The binder in this study covers a mostly helical surface, edged by loops, on a lysozyme inhibitor LprI family protein from Sphingomonadaceae. It is a nanobody, whose three variable loops are CDR1, CDR2 and CDR3. The structures and binding effects described here come from prediction, not measurement.

Target: MLSALLLLLAQDKPIDCDKDQSQLALNICADEAFQAADAALNRQWGISYARMKALDFSYDKDRREGDRSLGYAPALLESQRAWLKYRGAQCAVEGQYMRGGSGEPMLYSTCMAGLTRDRTNFLAKLLEDR

Starting nanobody: QVQLVESGGGSVQAGGSLRLSCAASGNIFGIIFLGWFRQAPGKEREGVAALIRGALLTYYADSVKGRFTVSLDNAKNTVYLQMNSLKPEDTALYYCAAQVFTNFLGPLNPAAYNYWGQGTQVTVSA

Computed backbone of the complex, before any changes:
Amino acid sequence: MLSALLLLLAQDKPIDCDKDQSQLALNICADEAFQAADAALNRQWGISYARMKALDFSYDKDRREGDRSLGYAPALLESQRAWLKYRGAQCAVEGQYMRGGSGEPMLYSTCMAGLTRDRTNFLAKLLEDR
Amino acid sequence: QVQLVESGGGSVQAGGSLRLSCAASGNIFGIIFLGWFRQAPGKEREGVAALIRGALLTYYADSVKGRFTVSLDNAKNTVYLQMNSLKPEDTALYYCAAQVFTNFLGPLNPAAYNYWGQGTQVTVSA
């Protein structure tokens, strides 16, 4: 049974990511930065994947006999699946620098945010090479 | 080993602007915090602005908030400090610093930082 004091503290104390430099705040704010980056990635993925499918559709209209190329969209999808596994694994490695310490979540989330932003930029750049 | 090279210091009149640059090179893997610090004659070194590299979270001393902006050009590994509405009180030697996977102290605490640049002088006249 949670105490009334514990419930009140959980409800009443939003983190100010502009000012609060405690390790708890840094962990939370880095996770929020990752969540925002992940949302941006998901939006960009939809755009980039749909474009790759459209390119494949155009290519398939004129596909020559014997052409067994995979296509842009299936290749990008496999690349995205591999990258998602890489993101989690790489950032787990970076978190180990503070293994057992209260700063491990910050290192993990900071890595996750950065890699995710970089991937979003990559997916956007694919559209420029049409 | 990380090398930090500051540039952009100089003299301006009160109300003016300057932009400091700090290019990071060497073994930059693992840099978490990039920060700007300053030391005026007879005072202790103090944190001015800092960012968390991957998350791009930014922190400012109360005395500069709203006037100074820290930013990162990740492609150039260069951190900037845009200083607007400068005051004589901003006169100091400004340092760039980096924190690599070490015991955590807050991003504006100079004791948290492993690597330091040589400093660049900023002088603001009335």

Numbering runs sequentially along each chain and follows no antibody scheme. Each step makes swaps in the nanobody and is compared with the reference, the best design so far. Swapped residues always belong to the binder, and the residues they touch to the target.

How would Ile52→Glu with Leu57→Ile, both in CDR2, change engagement, when Ile52 rests on the target's Thr110 and Leu57 on Cys29? They weaken predicted engagement, and the starting design stays the reference. No reliable binding arrangement emerges. Burying a charge at 52 or branching the side chain nearer the backbone at 57 could each be costly.

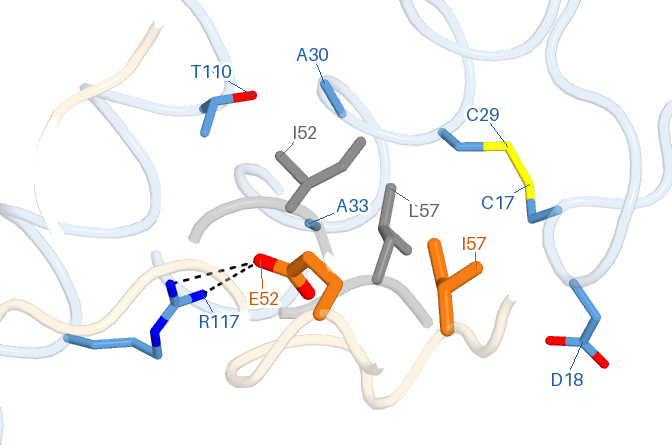
Leu57→Ile and Ile52→Glu near the target's Cys29 and Thr110, with old side chains gray, new ones orange and target residues blue. In every panel, a dashed line is a polar contact in that particular model; only those that persist from model to model count as bonds in the text.

Is binding gained or reduced with Gly30→Phe in CDR1 and Gly54→Arg in CDR2? Gly30 has no lasting contact, while Gly54 hydrogen-bonds through the backbone to the target's Arg117. Predicted binding is gained, and this becomes the reference. Phe30 lies against Tyr97. Arg54 keeps the backbone bond, forms a salt bridge with Glu94 and packs against Thr110 and Cys111, though the binder's Ile52 loses Thr110. Both swaps plausibly fill space that glycine leaves empty.

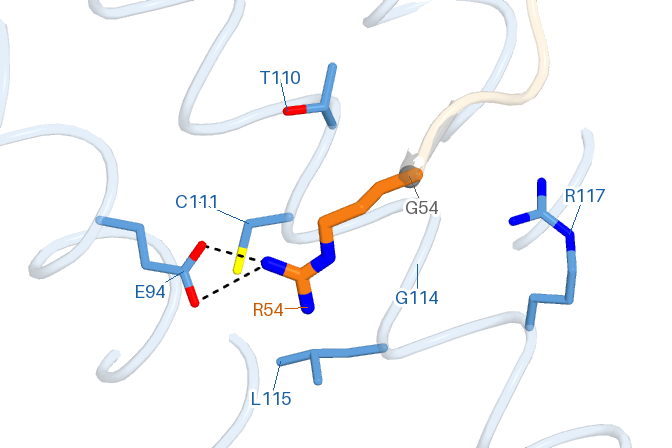
Gly54→Arg with the target's Glu94, Thr110, Cys111 and Arg117.

Should Leu57→Ile with Thr102→Leu bind worse than the reference? Leu57 touches the target's Cys29, and Thr102, in CDR3, touches Met98. Yes, it is predicted to bind worse, and its placement is uncertain. Ile57 has now featured in two setbacks, which makes it a suspect without isolating it.

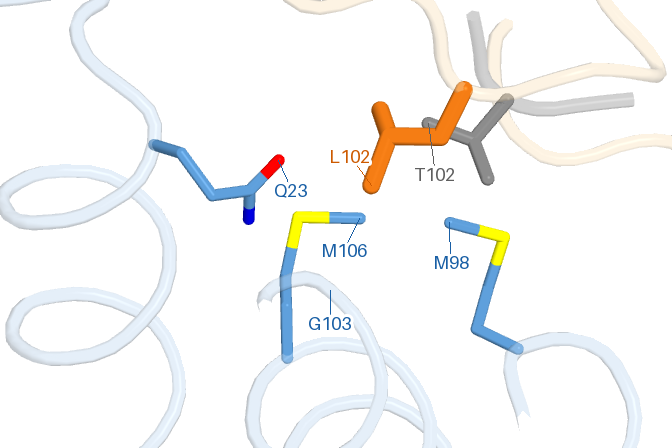
Thr102→Leu beside the target's Met98, Gly103 and Met106.

Up, down or flat: how do Phe29→Tyr in CDR1 and Leu57→Val affect binding, when Phe29 only grazes the target's Glu94 and Leu57 meets Cys29? Flat, by prediction, so the reference stands. Tyr29 packs against Glu94 and hydrogen-bonds to it, Val57 still reaches Cys29, and the binder's Ile52 regains Thr110. The added contacts bring no clear net benefit, perhaps because the shorter valine offsets them.

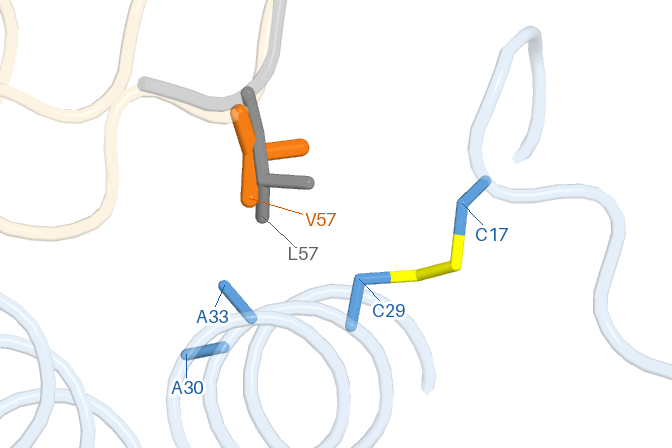
Leu57→Val near the target's Cys29, Ala30 and Ala33.

Does Phe29→Tyr with Thr102→Leu outperform the reference, where Phe29 brushes the target's Glu94 and Thr102 sits on Met98? Yes, it is predicted to, and both swaps carry forward. Tyr29 again packs and hydrogen-bonds with Glu94, while Leu102 settles against Gly103 and Met106, a nonpolar patch that should suit it. Both swaps appeared earlier alongside a change at 57, so keeping Leu57 seems to matter.

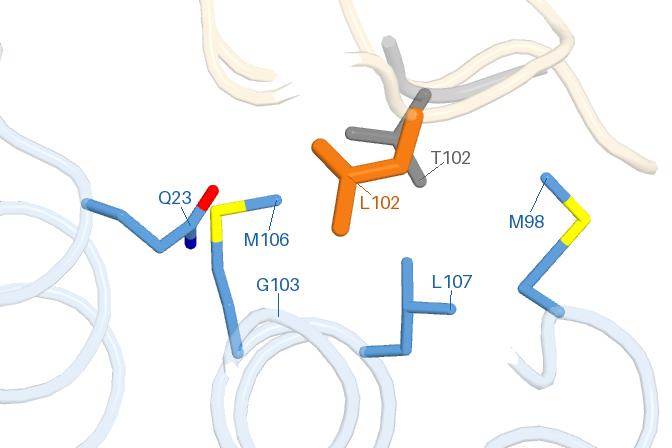
Thr102→Leu among the target's Met98, Gly103, Met106 and Leu107.

How would Phe33→Leu in CDR1 with Arg54→Gln change engagement? Phe33 skims the target's Leu26 and Met106, and Arg54 holds Glu94, Thr110, Cys111 and Arg117. Predicted engagement weakens sharply, with no dependable model of the complex. Neutral glutamine cannot make the salt bridge, a likely cost, though the smaller side chain at 33 may contribute.

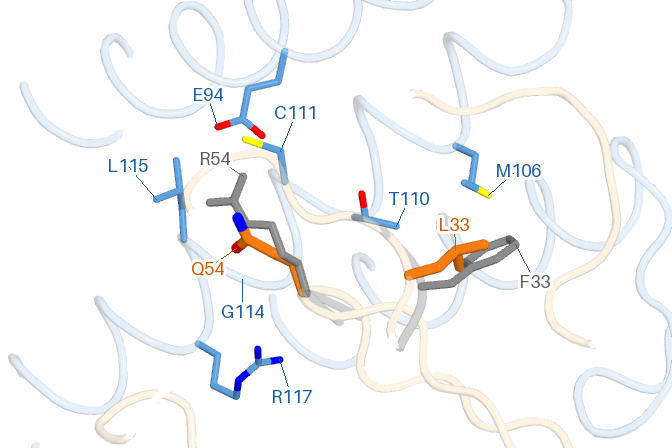
Arg54→Gln and Phe33→Leu near the target's Glu94, Met106 and Thr110.

Is binding gained or reduced with Phe30→Ile and Phe101→Lys? Phe30 leans on the target's Tyr97, while Phe101, in CDR3, has no persistent partner in this reference. Predicted binding is greatly reduced, and the nanobody finds no clear position. Isoleucine lacks a flat ring to lay against Tyr97, and lysine may bring an unpaired charge near nonpolar surface.

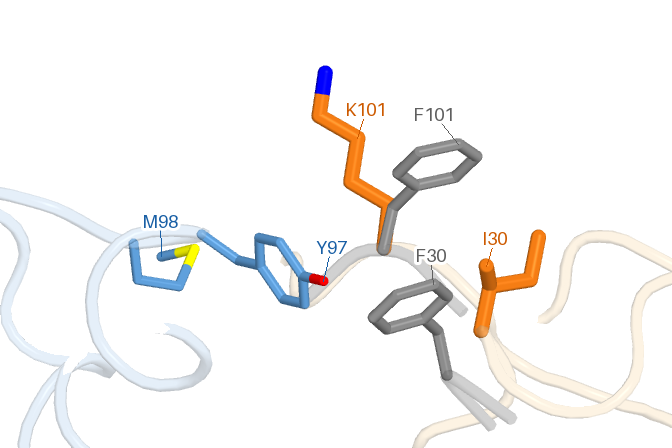
Phe101→Lys and Phe30→Ile beside the target's Tyr97 and Met98.

Should Phe33→Trp with Arg54→Lys bind worse than the reference, given Phe33's light touch on the target's Leu26 and Met106 and Arg54's network around Glu94? Yes, far worse in the prediction, which yields no trustworthy arrangement. Lysine keeps the charge but lacks arginine's reach and broad hydrogen-bonding tip. Tryptophan might also crowd the interface, so the cause is unresolved.

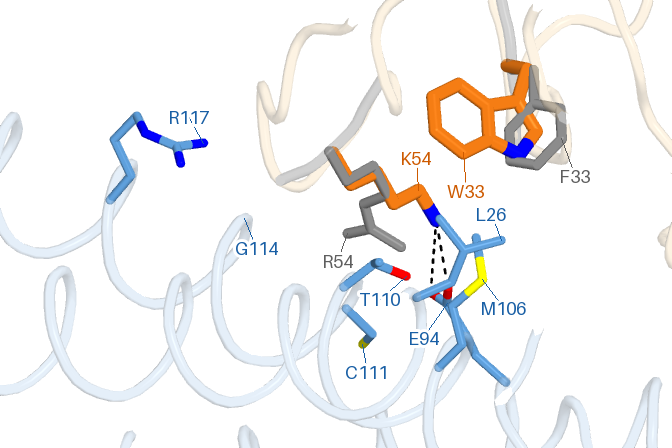
Arg54→Lys and Phe33→Trp with the target's Leu26, Glu94 and Met106.

Up, down or flat for Phe30→Leu with Pro107→Tyr, when Phe30 contacts the target's Tyr97 and Pro107, in CDR3, nestles against Gln21 and Leu26? Far down, as modelled, and the docking is uncertain. Position 30 again loses its ring, while tyrosine replaces a compact, loop-stiffening proline with bulk that may not fit.

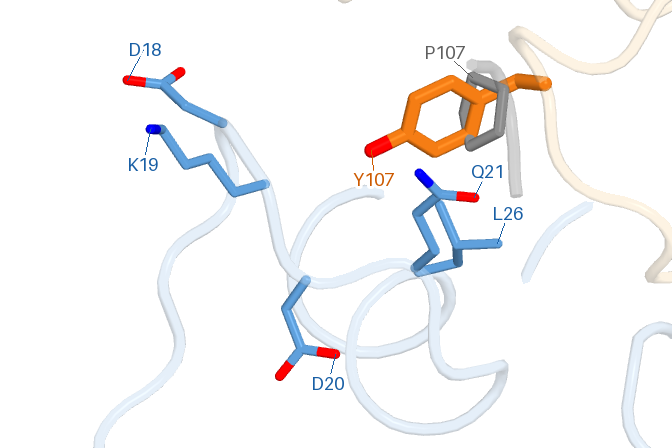
Pro107→Tyr near the target's Asp18, Gln21 and Leu26.

Does Tyr29→Asp with Leu102→Val outperform the reference, where Tyr29 hydrogen-bonds to the target's Glu94 and Leu102 covers Gly103 and Met106? No, it is predicted to underperform. Asp29 keeps no regular contact, whereas Val102 touches Met98, Met106 and Leu107. The likelier liability is aspartate, which is short and carries the same charge as Glu94.

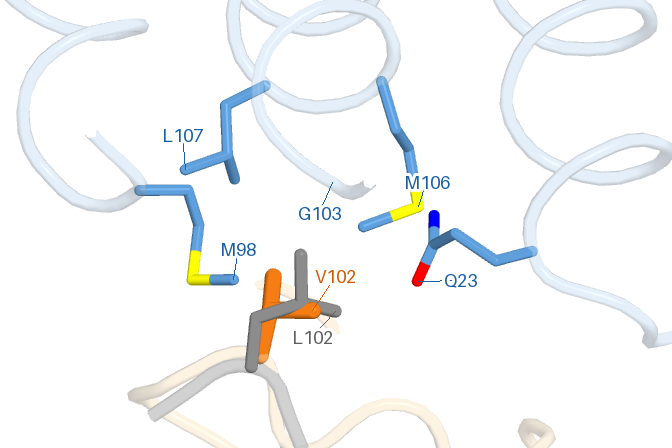
Leu102→Val among the target's Met98, Met106 and Leu107.

How would Ile52→Val with Gly106→Ala in CDR3 change engagement? Ile52 only just reaches the target's Leu26 and Thr110, and Gly106 only just reaches Gln21. They strengthen predicted engagement, giving a new reference. Val52 remains a marginal contact, but Ala106 packs against Gln21. The binder's Ala55 also picks up the target's Ala30, and its Tyr59 picks up Lys19. Together these small changes may let the loops seat more closely.

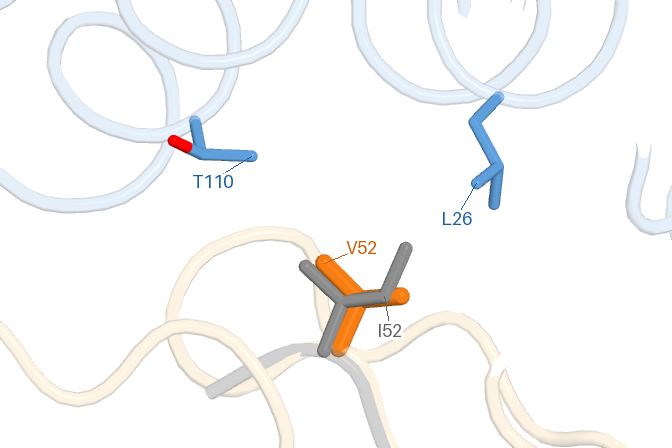
Ile52→Val beside the target's Leu26 and Thr110.

Is binding gained or reduced with Tyr29→Ala and Arg54→Phe, when both original residues engage the target's Glu94 and Arg54 also meets Thr110, Cys111 and Arg117? Heavily reduced, according to the prediction, with no credible bound position. Neither new side chain can hydrogen-bond, so Glu94 presumably loses both partners.

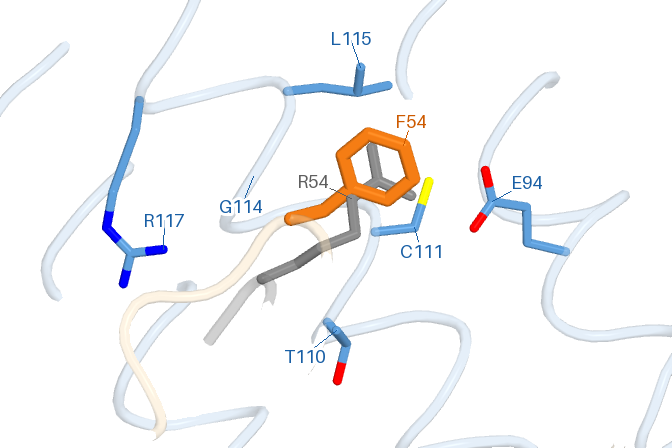
Arg54→Phe with the target's Glu94, Thr110, Cys111 and Arg117.

Should Tyr29→Asn with Tyr59→Arg bind worse than the reference? Tyr29 bonds to the target's Glu94, and Tyr59, in CDR2, spreads over Asp18, Lys19, Gln21 and Leu26. Yes, much worse is expected, and the complex cannot be modelled with confidence. Asparagine may be too short to reach Glu94, while arginine gives up a broad ring and puts positive charge near Lys19.

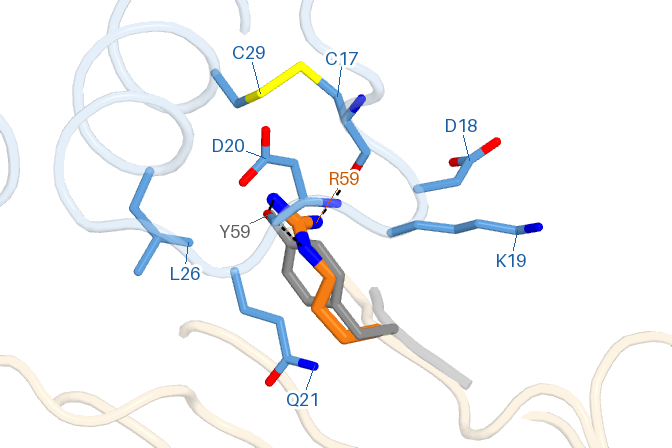
Tyr59→Arg near the target's Asp18, Lys19, Gln21 and Leu26.

Up, down or flat for Phe33→Leu with Arg53→Gln? Phe33 grazes the target's Leu26 and Met106, while Arg53, in CDR2, has no settled contact. Down, in the prediction. Leu33 loses touch with the target, Gln53 brushes Thr110, and the binder's Phe101 gains Tyr97. These modest shifts do not clearly explain the decline. Leu33 fares far worse when paired with Arg54→Gln, which hints that losing Arg54 adds a penalty of its own.

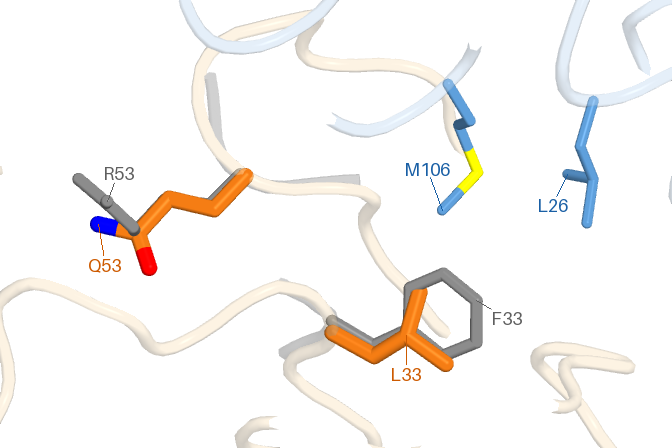
Phe33→Leu and Arg53→Gln with the target's Leu26 and Met106.

Does Phe104→Leu with Pro107→Ser, both in CDR3, outperform the reference? Phe104 lies on the target's Gln23, Met98 and Ser102, and Pro107 on Gln21 and Leu26. No, it underperforms in the model. Leu104 merely skims Gln23 and Ser102, while Ser107 trades packing for hydrogen bonds to Gln21. The binder's Phe33 and Val52 gain Met106 and its Phe101 gains Tyr97, but its Ala55 loses Ala30 and its Leu108 stops packing against Gln21. The lost packing, and perhaps a looser loop, seem to outweigh the gains.

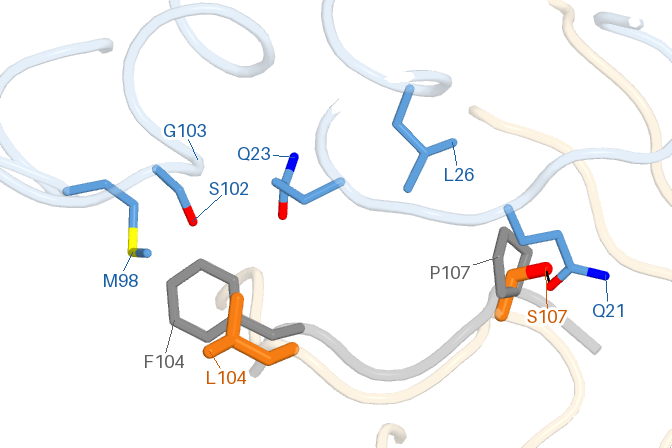
Phe104→Leu and Pro107→Ser near the target's Gln21, Gln23, Leu26 and Ser102.

How would Arg54→Ile with Leu102→Ile change engagement, when Arg54 bridges to the target's Glu94 amid its other contacts and Leu102 touches Met98, Gly103 and Met106? They weaken predicted engagement severely, leaving the binding mode in doubt. Isoleucine at 54 offers Glu94 no charge partner, and the altered branching at 102 may add to the loss.

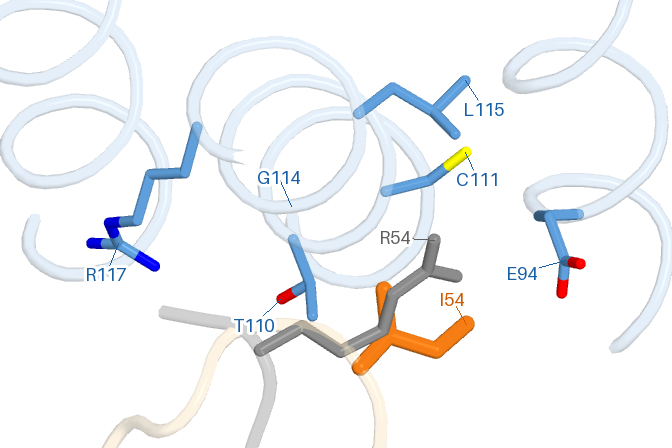
Arg54→Ile beside the target's Glu94, Thr110 and Cys111.

Is binding gained or reduced with Phe104→Glu and Leu108→Ile in CDR3? Phe104 rests on the target's Gln23, Met98 and Ser102, while Leu108 packs against Gln21 and makes a backbone hydrogen bond to it. Predicted binding is gained, and this becomes the reference. Glu104 keeps Gln23 and Met98 and hydrogen-bonds to both the backbone and side chain of Ser102. Ile108 preserves the Gln21 contacts, the binder's Phe33 firms up on Met106, and its Leu102 reaches Leu107. Glutamate plausibly suits this partly polar spot, though the two swaps are not tested separately.

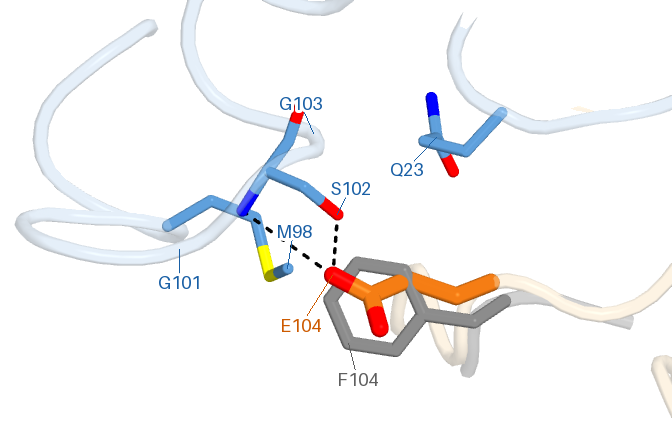
Phe104→Glu with the target's Gln23, Met98 and Ser102.

Should Arg54→Tyr with Glu104→Thr bind worse than the reference, where Arg54 pairs with the target's Glu94 and Glu104 bonds to Ser102? Yes, far worse by prediction, with no convincing placement. Tyrosine cannot supply the salt bridge, and threonine is probably too short to reproduce glutamate's hydrogen bonds.

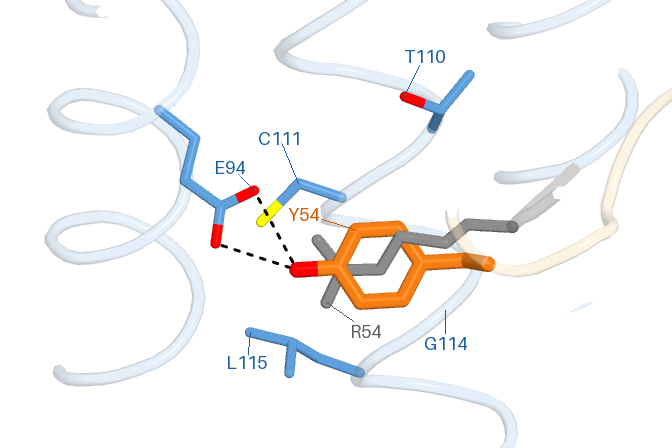
Arg54→Tyr near the target's Glu94, Thr110 and Cys111.

The best design overall is the reference reached with Phe104→Glu and Leu108→Ile, which also carries Phe29→Tyr, Gly30→Phe, Ile52→Val, Gly54→Arg, Thr102→Leu and Gly106→Ala. It is predicted to bind far better than the start, through a confidently modelled interface, although its framework Lys65 still sits near the like-charged Lys19 of the target.

Final nanobody: QVQLVESGGGSVQAGGSLRLSCAASGNIYFIIFLGWFRQAPGKEREGVAALVRRALLTYYADSVKGRFTVSLDNAKNTVYLQMNSLKPEDTALYYCAAQVFLNELAPINPAAYNYWGQGTQVTVSA

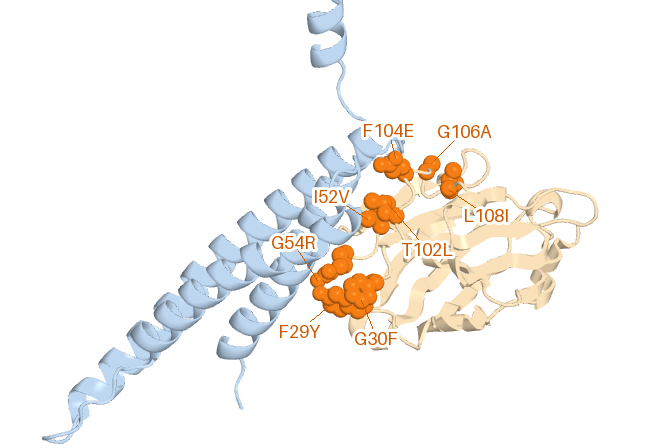
The whole final complex, with the target pale blue, the binder pale orange and side chains that differ from the start as orange spheres.

On this target, the predictions favor a binder that meets Glu94 with arginine at 54 and tyrosine at 29. They favor nonpolar cover nearby: binder Phe30 on the target's Tyr97, Ile32 on Leu107, Phe33 on Met106, Leu57 on Cys29, and Leu102 across Met98, Gly103, Met106 and Leu107. The target's Ser102 suits a long hydrogen-bond acceptor such as the binder's Glu104, and the region around Gln21 suits close packing from the binder's Tyr59, Ala106, Pro107 and Ile108.

Above all, the predictions argue against replacing Arg54, since every variant that does so falls steeply, even with lysine. They also disfavor short side chains at 29, losing the ring at 30, 33 or 59, isoleucine at 57 and giving up Pro107. Because every step pairs two swaps, each single-position preference remains an inference.